# Side-chain replacements in an antibody Fv against acylphosphatase

The target is acylphosphatase from leotiomyceta.

Target sequence: MSAKRIQYKVEGRVQGVNFRSFTQKTARSLGVTGFVTNASDGSVQGEAQATDDKLNDFVHHLHKGPPASSVSKVDHSDIATKPDESGFSVRY

Starting Fv: VH: QVQLVQSGAEVKKPGASVKVSCKASGYTFTSYDIHWVRQAPGQGLEWMGYIYPRDGETKYNEKFKGKATMTSDTSASTAYMELSSLRSDDTAVYYCARSSYLSAFTMDYWGQGTTVTVSS VL: DIVMTQSPSTLSASVGDRVTITCKASQSIDNDLAWYQQKPGKAPKLLISDASTLVSGVPSRFSGSGSGTEFTLTISSLQPDDFATYFCQQSFGGIATFGQGTKLEIK

Predicted complex (target, then binder):
Amino acid sequence: MSAKRIQYKVEGRVQGVNFRSFTQKTARSLGVTGFVTNASDGSVQGEAQATDDKLNDFVHHLHKGPPASSVSKVDHSDIATKPDESGFSVRY
Amino acid sequence: QVQLVQSGAEVKKPGASVKVSCKASGYTFTSYDIHWVRQAPGQGLEWMGYIYPRDGETKYNEKFKGKATMTSDTSASTAYMELSSLRSDDTAVYYCARSSYLSAFTMDYWGQGTTVTVSS
Amino acid sequence: DIVMTQSPSTLSASVGDRVTITCKASQSIDNDLAWYQQKPGKAPKLLISDASTLVSGVPSRFSGSGSGTEFTLTISSLQPDDFATYFCQQSFGGIATFGQGTKLEIK
């Protein structure tokens, strides 16, 4: 199974609502590696790497978000994979 | 090879209910949404809603809330849609379709359709 | 609620013609638009995702363009197999809405 990597951007009321913690927990439970961060434009952004099936699950959960959030849009695009990545981190 | 196989045609009387099945194979059933789309005779496509089989989360087109109930059985890789209180204008072909979030909810694989006919 | 409007509703054309079908959204949907082909008695078949990405196995005479509110499907040289009904579908906001369809008929 070949891995795919995406960069993603989540817009809406998504900062200050535990979105990064939600994303990290979701990624770890799915076996997705990468990172999540808050961006200066108010969005949540990051990169994720896994098989297509797992990435589809991951993006599904980004659309849902944690209970306190209101997601209006999720964008993503393919980027080059990283070898030997483990874990999913929150970056500041 | 991804495949969605739906249950056979149904003829029902007004007031009855019907449950249509959609058996999936060739992919990880829990990782993709199953949508239901109806097409009345001579009409266009009308989105009814979806189910995410991993946790059973559903989203319904408001028009079909209370009319349609979408469920799934992950052990059988099968999605279901039940229509209640059938009326003659529920006569249509009902499709299930798989979607990918990676492709903006496009429906890449479709079942063959199930014709439901409601007549007195 | 986003409304998708296709034009024309019916298009008559000959083999070899270049045809264009338009889909308009009532508000911006960025590039979250798909095109489907449906033949009588058959399920729809996905042709194009993300407004312009041709699905593997679909003939290259099909192309899509547009973003925001206005989108087109083009068939560069119409073949006998292309006479069908075409639907656009938006998915912005996690819901799906289909256009009313364009029936492409042989002239």

All structures and binding outcomes here are computed predictions, not experimental measurements.

## Round 1: H:T28W and H:Y101Q

Two heavy-chain residues change together (H: and L: mark the antibody chains, target residues have no prefix, and each chain is numbered sequentially). In CDR-H1, tryptophan replaces H:T28, which hydrogen-bonds to D53. In CDR-H3, glutamine replaces H:Y101, which lies against N56, V59, H60 and H63 on a target helix.

The pair is predicted to diminish binding sharply. The model cannot place the variant reliably, and neither replacement can be blamed alone.

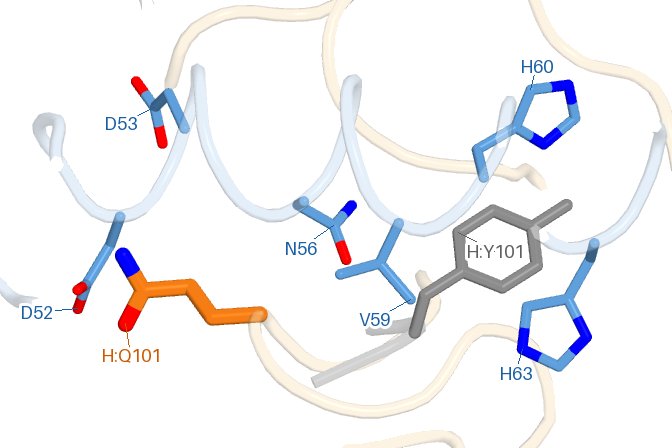
H:Y101Q laid onto the parent's pose, with the old side chain gray, the new one orange, and target residues including N56, V59, H60 and H63 blue. The close-ups each come from a single predicted structure, whose polar contacts are dashed; a bond that most other predictions lack is treated as absent in the text.

## Round 2: H:Y101N

Asparagine replaces H:Y101, which supplements its packing with a hydrogen bond to H60 and backbone hydrogen bonds to N56 and H76.

The calculation disfavors this change and yields no dependable structure. A small polar amide probably covers the surface around V59 poorly.

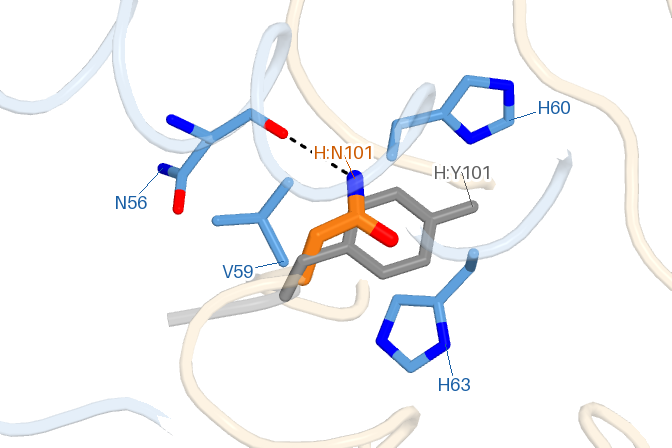
H:Y101N beside target residues N56, V59, H60 and H63.

## Round 3: H:Y52N

In CDR-H2, H:Y52 hydrogen-bonds to D57 and rests against H60 and H61. Here it becomes asparagine.

The variant is predicted to bind far worse. Its placement is uncertain, but asparagine plausibly lacks both the reach for D57 and the surface to cover H60.

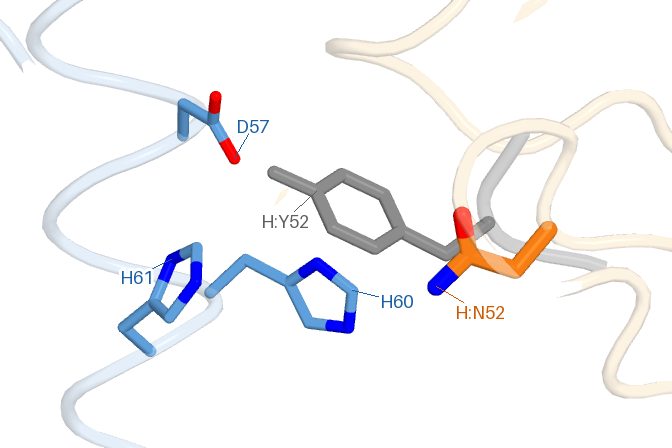
H:Y52N with target residues D57, H60 and H61.

## Round 4: H:Y52L

Leucine replaces the same tyrosine, offering the target histidines a nonpolar side chain with no hydroxyl for D57.

By the score, this design is much inferior. No trustworthy complex emerges, though the result suggests that hydrophobic bulk alone is insufficient here.

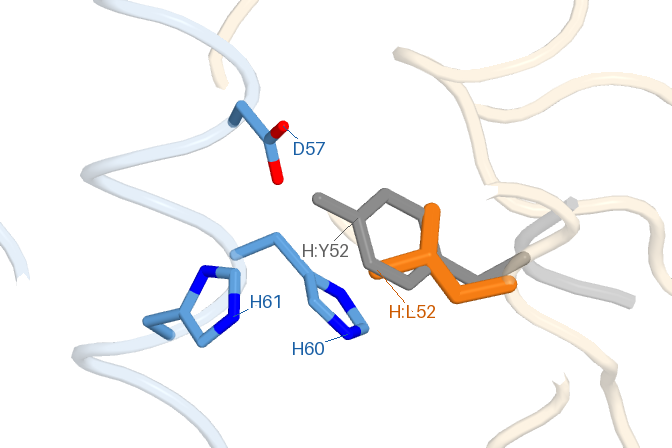
H:Y52L near target residues D57, H60 and H61.

## Round 5: H:S31K

Lysine replaces H:S31 in CDR-H1. The serine sits against D53, hydrogen-bonds to D57 and makes a backbone hydrogen bond to N56.

The model finds this variant far less likely to bind and leaves its geometry unresolved. Although a positive charge complements aspartates, lysine may be too long for so close an approach.

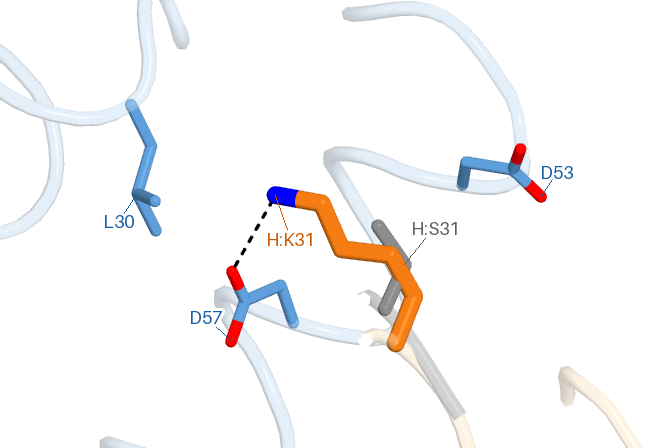
H:S31K with target residues L30, D53 and D57.

## Round 6: H:D55G and L:F92Y

H:D55 in CDR-H2, which only grazes K64, becomes glycine. L:F92 in CDR-L3, which leans on K73, becomes tyrosine.

Predicted binding is essentially unchanged, and the parent sequence stays. The glycine has no lasting contact, and the tyrosine just brushes K73. Either both changes matter little or their effects cancel.

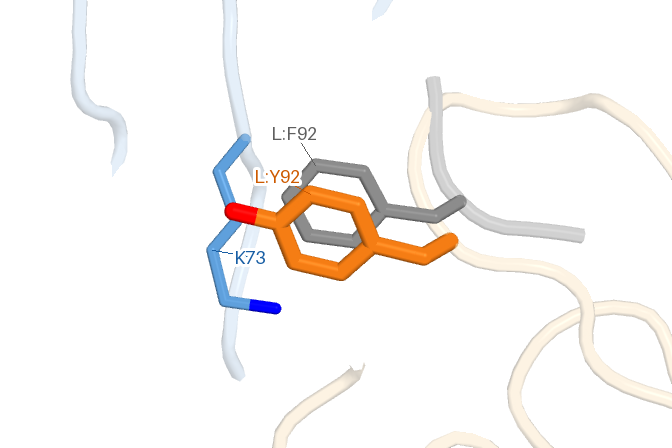
L:F92Y next to target residue K73.

## Round 7: H:Y101L

Leucine takes the place of H:Y101 against N56, V59, H60 and H63.

The calculation rates the variant about level with the parent sequence, which is retained. Leucine still covers V59, H60 and H63, although the hydrogen bonds to H60 and H76 disappear, as do the contacts of H:Y32. Set beside the asparagine result, this suggests that nonpolar coverage matters more here than hydrogen bonding.

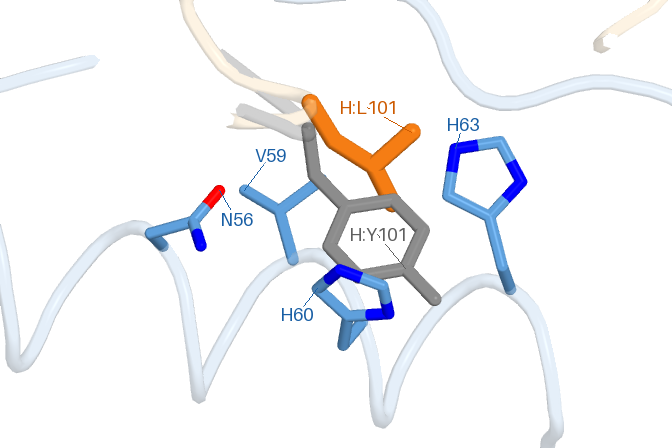
H:Y101L among target residues N56, V59, H60 and H63.

## Round 8: H:D55A

Alanine replaces H:D55, removing a negative charge at the fringe of K64.

The design is predicted to bind about equally well and is not adopted. Alanine makes no persistent contact, so the aspartate apparently contributes little in this setting.

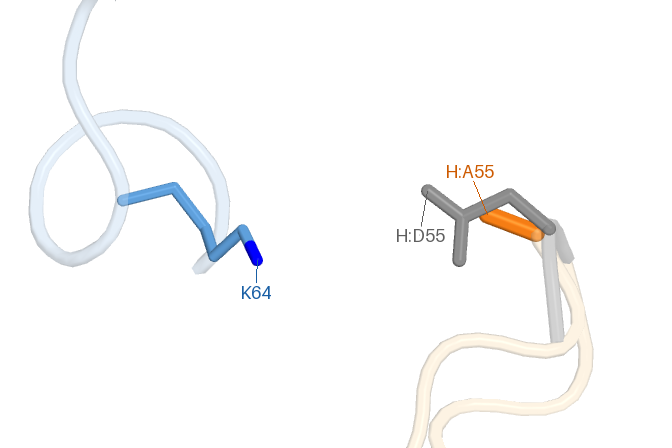
H:D55A near target residue K64.

## Round 9: H:D33Y

In CDR-H1, H:D33 scarcely reaches H60. Tyrosine replaces it.

This is predicted to boost binding greatly, and the variant becomes the parent sequence. H:Y33 both presses against H60 and hydrogen-bonds to it, probably because the longer aromatic side chain spans a gap that aspartate leaves open.

The surroundings adjust too. H:D55 now engages H60 and forms a salt bridge with K64, while H:Y52 leaves H61, H:Y32 no longer rests on N56, and H:Y101 loses its backbone bond to N56.

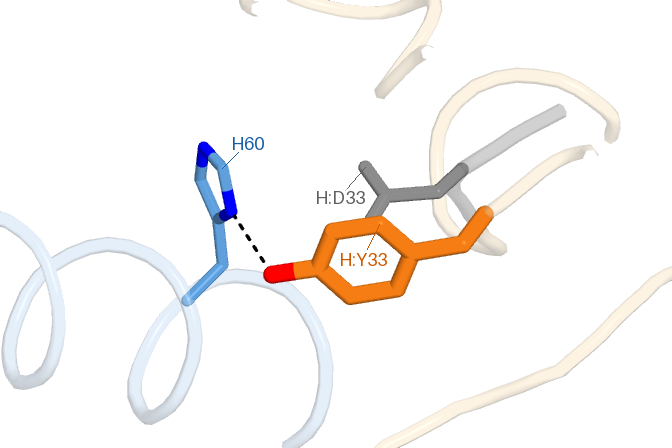
H:D33Y beside target residue H60.

## Round 10: H:E57D and L:D32W

H:E57 in CDR-H2, which touches H60 and forms a salt bridge with K64, shortens to aspartate. L:D32 in CDR-L1, which has no stable target contact, becomes tryptophan.

The calculation favors the pair, and both replacements enter the parent sequence. H:D57 lies against H60 and K64 without the salt bridge, while L:W32 only skims V74 and D75 on a target strand. Elsewhere, H:Y50 gains a hydrogen bond to H63, and H:Y101 meets V74 and bonds to its backbone. H:Y32 releases D53, and H:L102 leaves D52.

The benefit may therefore come indirectly, through a reseated interface, and cannot be assigned to either replacement.

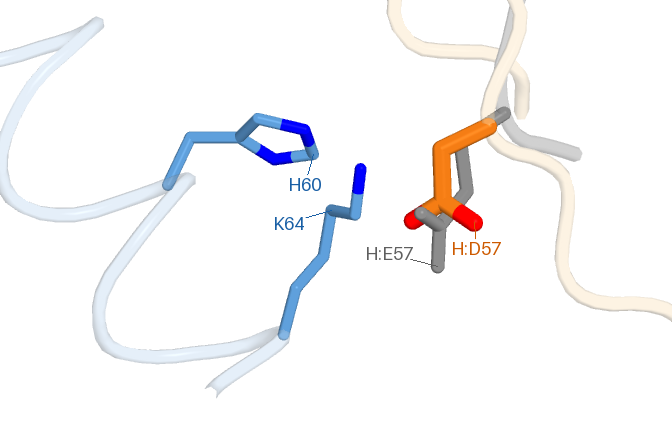
H:E57D with target residues H60 and K64.

## Round 11: H:S31V and H:Y50L

Valine replaces H:S31, a hydrogen-bond partner of D57, and leucine replaces H:Y50, the CDR-H2 partner of H63.

The resulting design is inferior by the score. Valine preserves the D53 contact and the backbone bond to N56 but not the bond to D57, and leucine loses touch with the target. The bond from H:Y101 to V74 also goes. Removing the hydroxyls likely costs useful polar contacts, though each position's share is unknown.

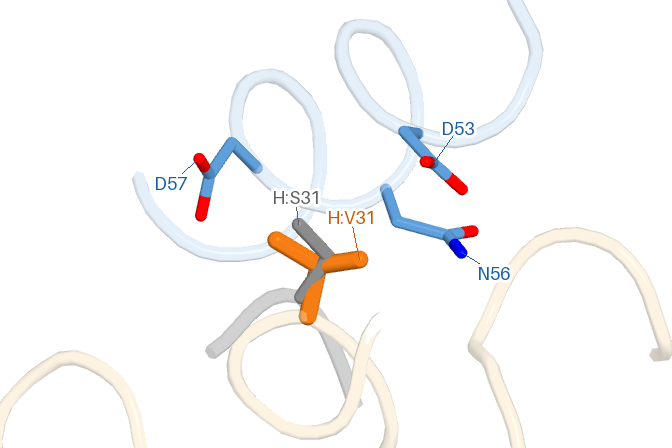
H:S31V alongside target residues D53, N56 and D57.

## Round 12: H:L102G

H:L102 in CDR-H3 nestles among L55, N56, V59 and H76, between helix and strand. Glycine removes its side chain.

A large drop in binding is predicted. Only a faint contact with H76 survives, and H:Y50 and H:Y101 lose their hydrogen bonds. Leucine seems to be a hydrophobic anchor, and glycine may also loosen the loop.

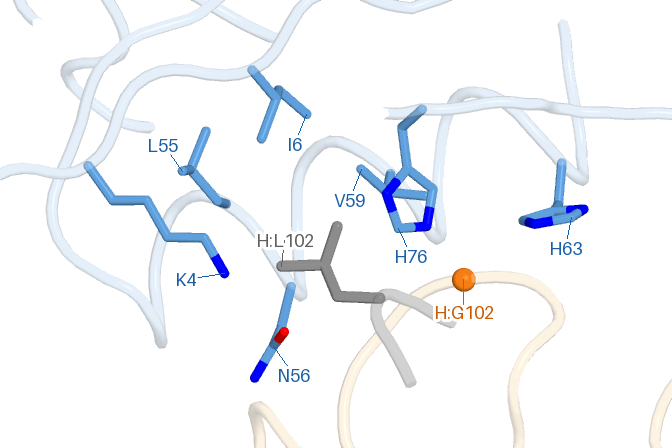
H:L102G with target residues including L55, N56, V59 and H76.

## Round 13: H:S100P and L:F92E

Proline replaces H:S100, a CDR-H3 residue in marginal contact with N56. Glutamate replaces L:F92 against K73.

The combination is strongly disfavored by the calculation. Glutamate stays against K73 and adds a salt bridge, while proline remains at the edge of N56. These direct contacts do not explain the decline. H:Y101 loses its bond to V74, so proline might distort the loop, but losing the phenylalanine ring could also matter.

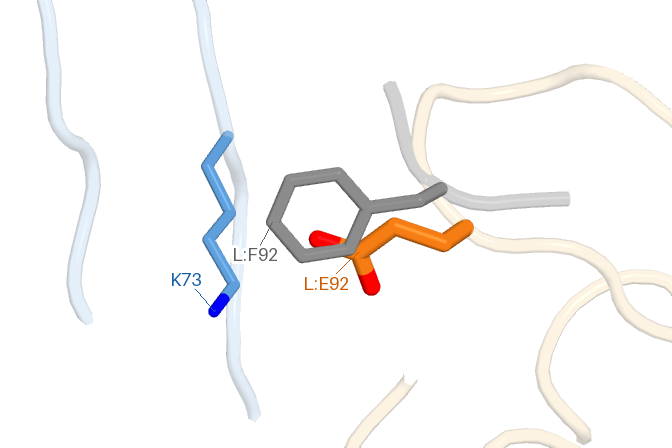
L:F92E beside target residue K73.

## Round 14: H:Y52S

Serine replaces H:Y52, which now hydrogen-bonds to both the side chain and backbone of D57 while covering H60.

By the model, binding becomes much less likely, and no reliable arrangement is found. Serine retains a hydroxyl but presumably holds it too far from D57.

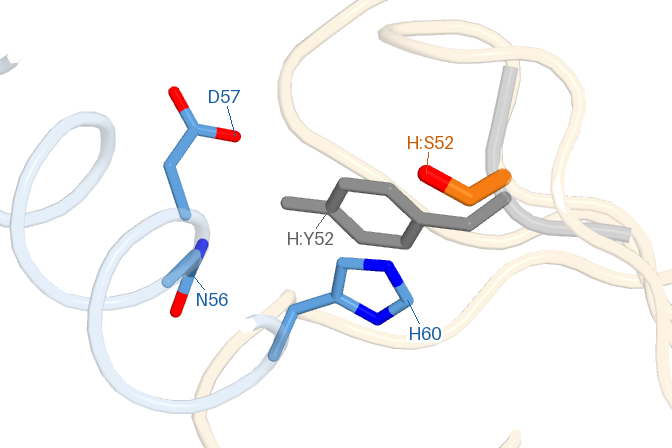
H:Y52S laid onto the parent's pose, with target residues N56, D57 and H60.

## Round 15: H:Y52H

Histidine puts a different polar, aromatic side chain where H:Y52 meets D57 and H60.

This variant is predicted to bind far worse, and its contacts cannot be read with confidence. Together, the replacements at this site suggest a need for tyrosine's combination of length, ring surface and terminal hydroxyl.

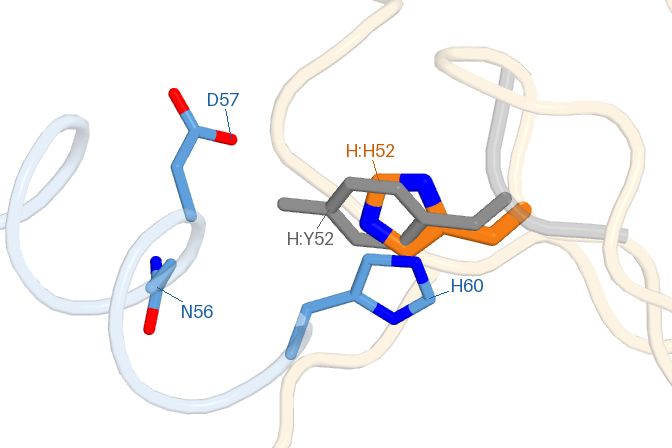
H:Y52H near target residues N56, D57 and H60.

## Round 16: H:Y101L and L:W32D

Leucine replaces H:Y101, which now contacts V59, H63 and V74. L:W32, lightly touching V74 and D75, reverts to aspartate.

The pair is predicted to diminish binding, so the parent sequence stands. Leucine keeps V59 and H63 and makes a backbone bond to H76, but the V74 contacts vanish, along with the bond from H:Y50 to H63. Since H:Y101L is neutral in round 7, either the tryptophan matters, or the tyrosine has gained value by reaching V74, or both.

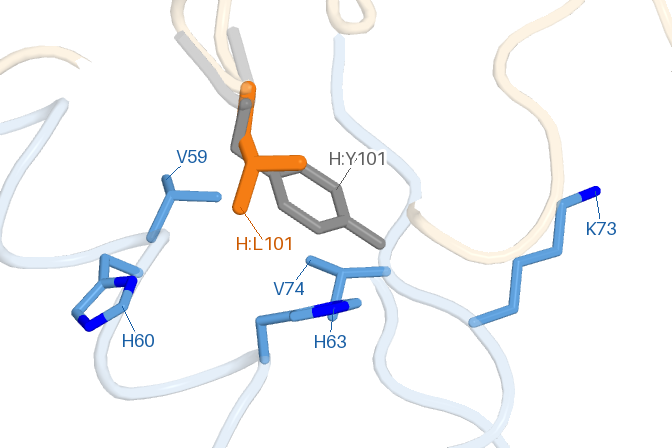
H:Y101L with target residues V59, H60, H63, K73 and V74.

## The resulting Fv: H:D33Y, H:E57D and L:D32W

The best design comes from round 10. It is predicted to bind far better than the starting Fv, and its interface is modelled with confidence.

Final sequence: VH: QVQLVQSGAEVKKPGASVKVSCKASGYTFTSYYIHWVRQAPGQGLEWMGYIYPRDGDTKYNEKFKGKATMTSDTSASTAYMELSSLRSDDTAVYYCARSSYLSAFTMDYWGQGTTVTVSS VL: DIVMTQSPSTLSASVGDRVTITCKASQSIDNWLAWYQQKPGKAPKLLISDASTLVSGVPSRFSGSGSGTEFTLTISSLQPDDFATYFCQQSFGGIATFGQGTKLEIK

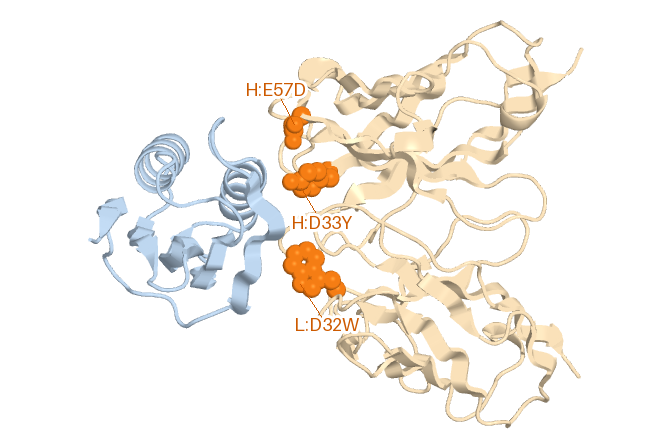
The whole final complex, with the target pale blue, the binder pale orange, and side chains that differ from the start as orange spheres.

## What this target wants from a binder

The predictions favor tyrosines along the target helix, where they can both pack and hydrogen-bond: H:Y33 at H60, and H:Y52 at D57 and H60. They also favor substantial hydrophobic side chains around V59, with H:L102 between helix and strand and H:Y101 extending to V74.

Support for other positions comes largely from paired replacements. The preferred design keeps a small hydroxyl-bearing H:S31 near D57, H:Y50 at H63 and L:F92 at K73, and combines H:D57 with L:W32. Its modelled salt bridges join H:R54 to D57, H:D55 to K64 and L:D30 to K73.

The calculations argue against replacing H:Y52, stripping the side chain from H:L102, putting a small amide at H:101 or putting lysine at H:31. They also disfavor H:S100P with L:F92E, showing that an added salt bridge does not guarantee better predicted binding.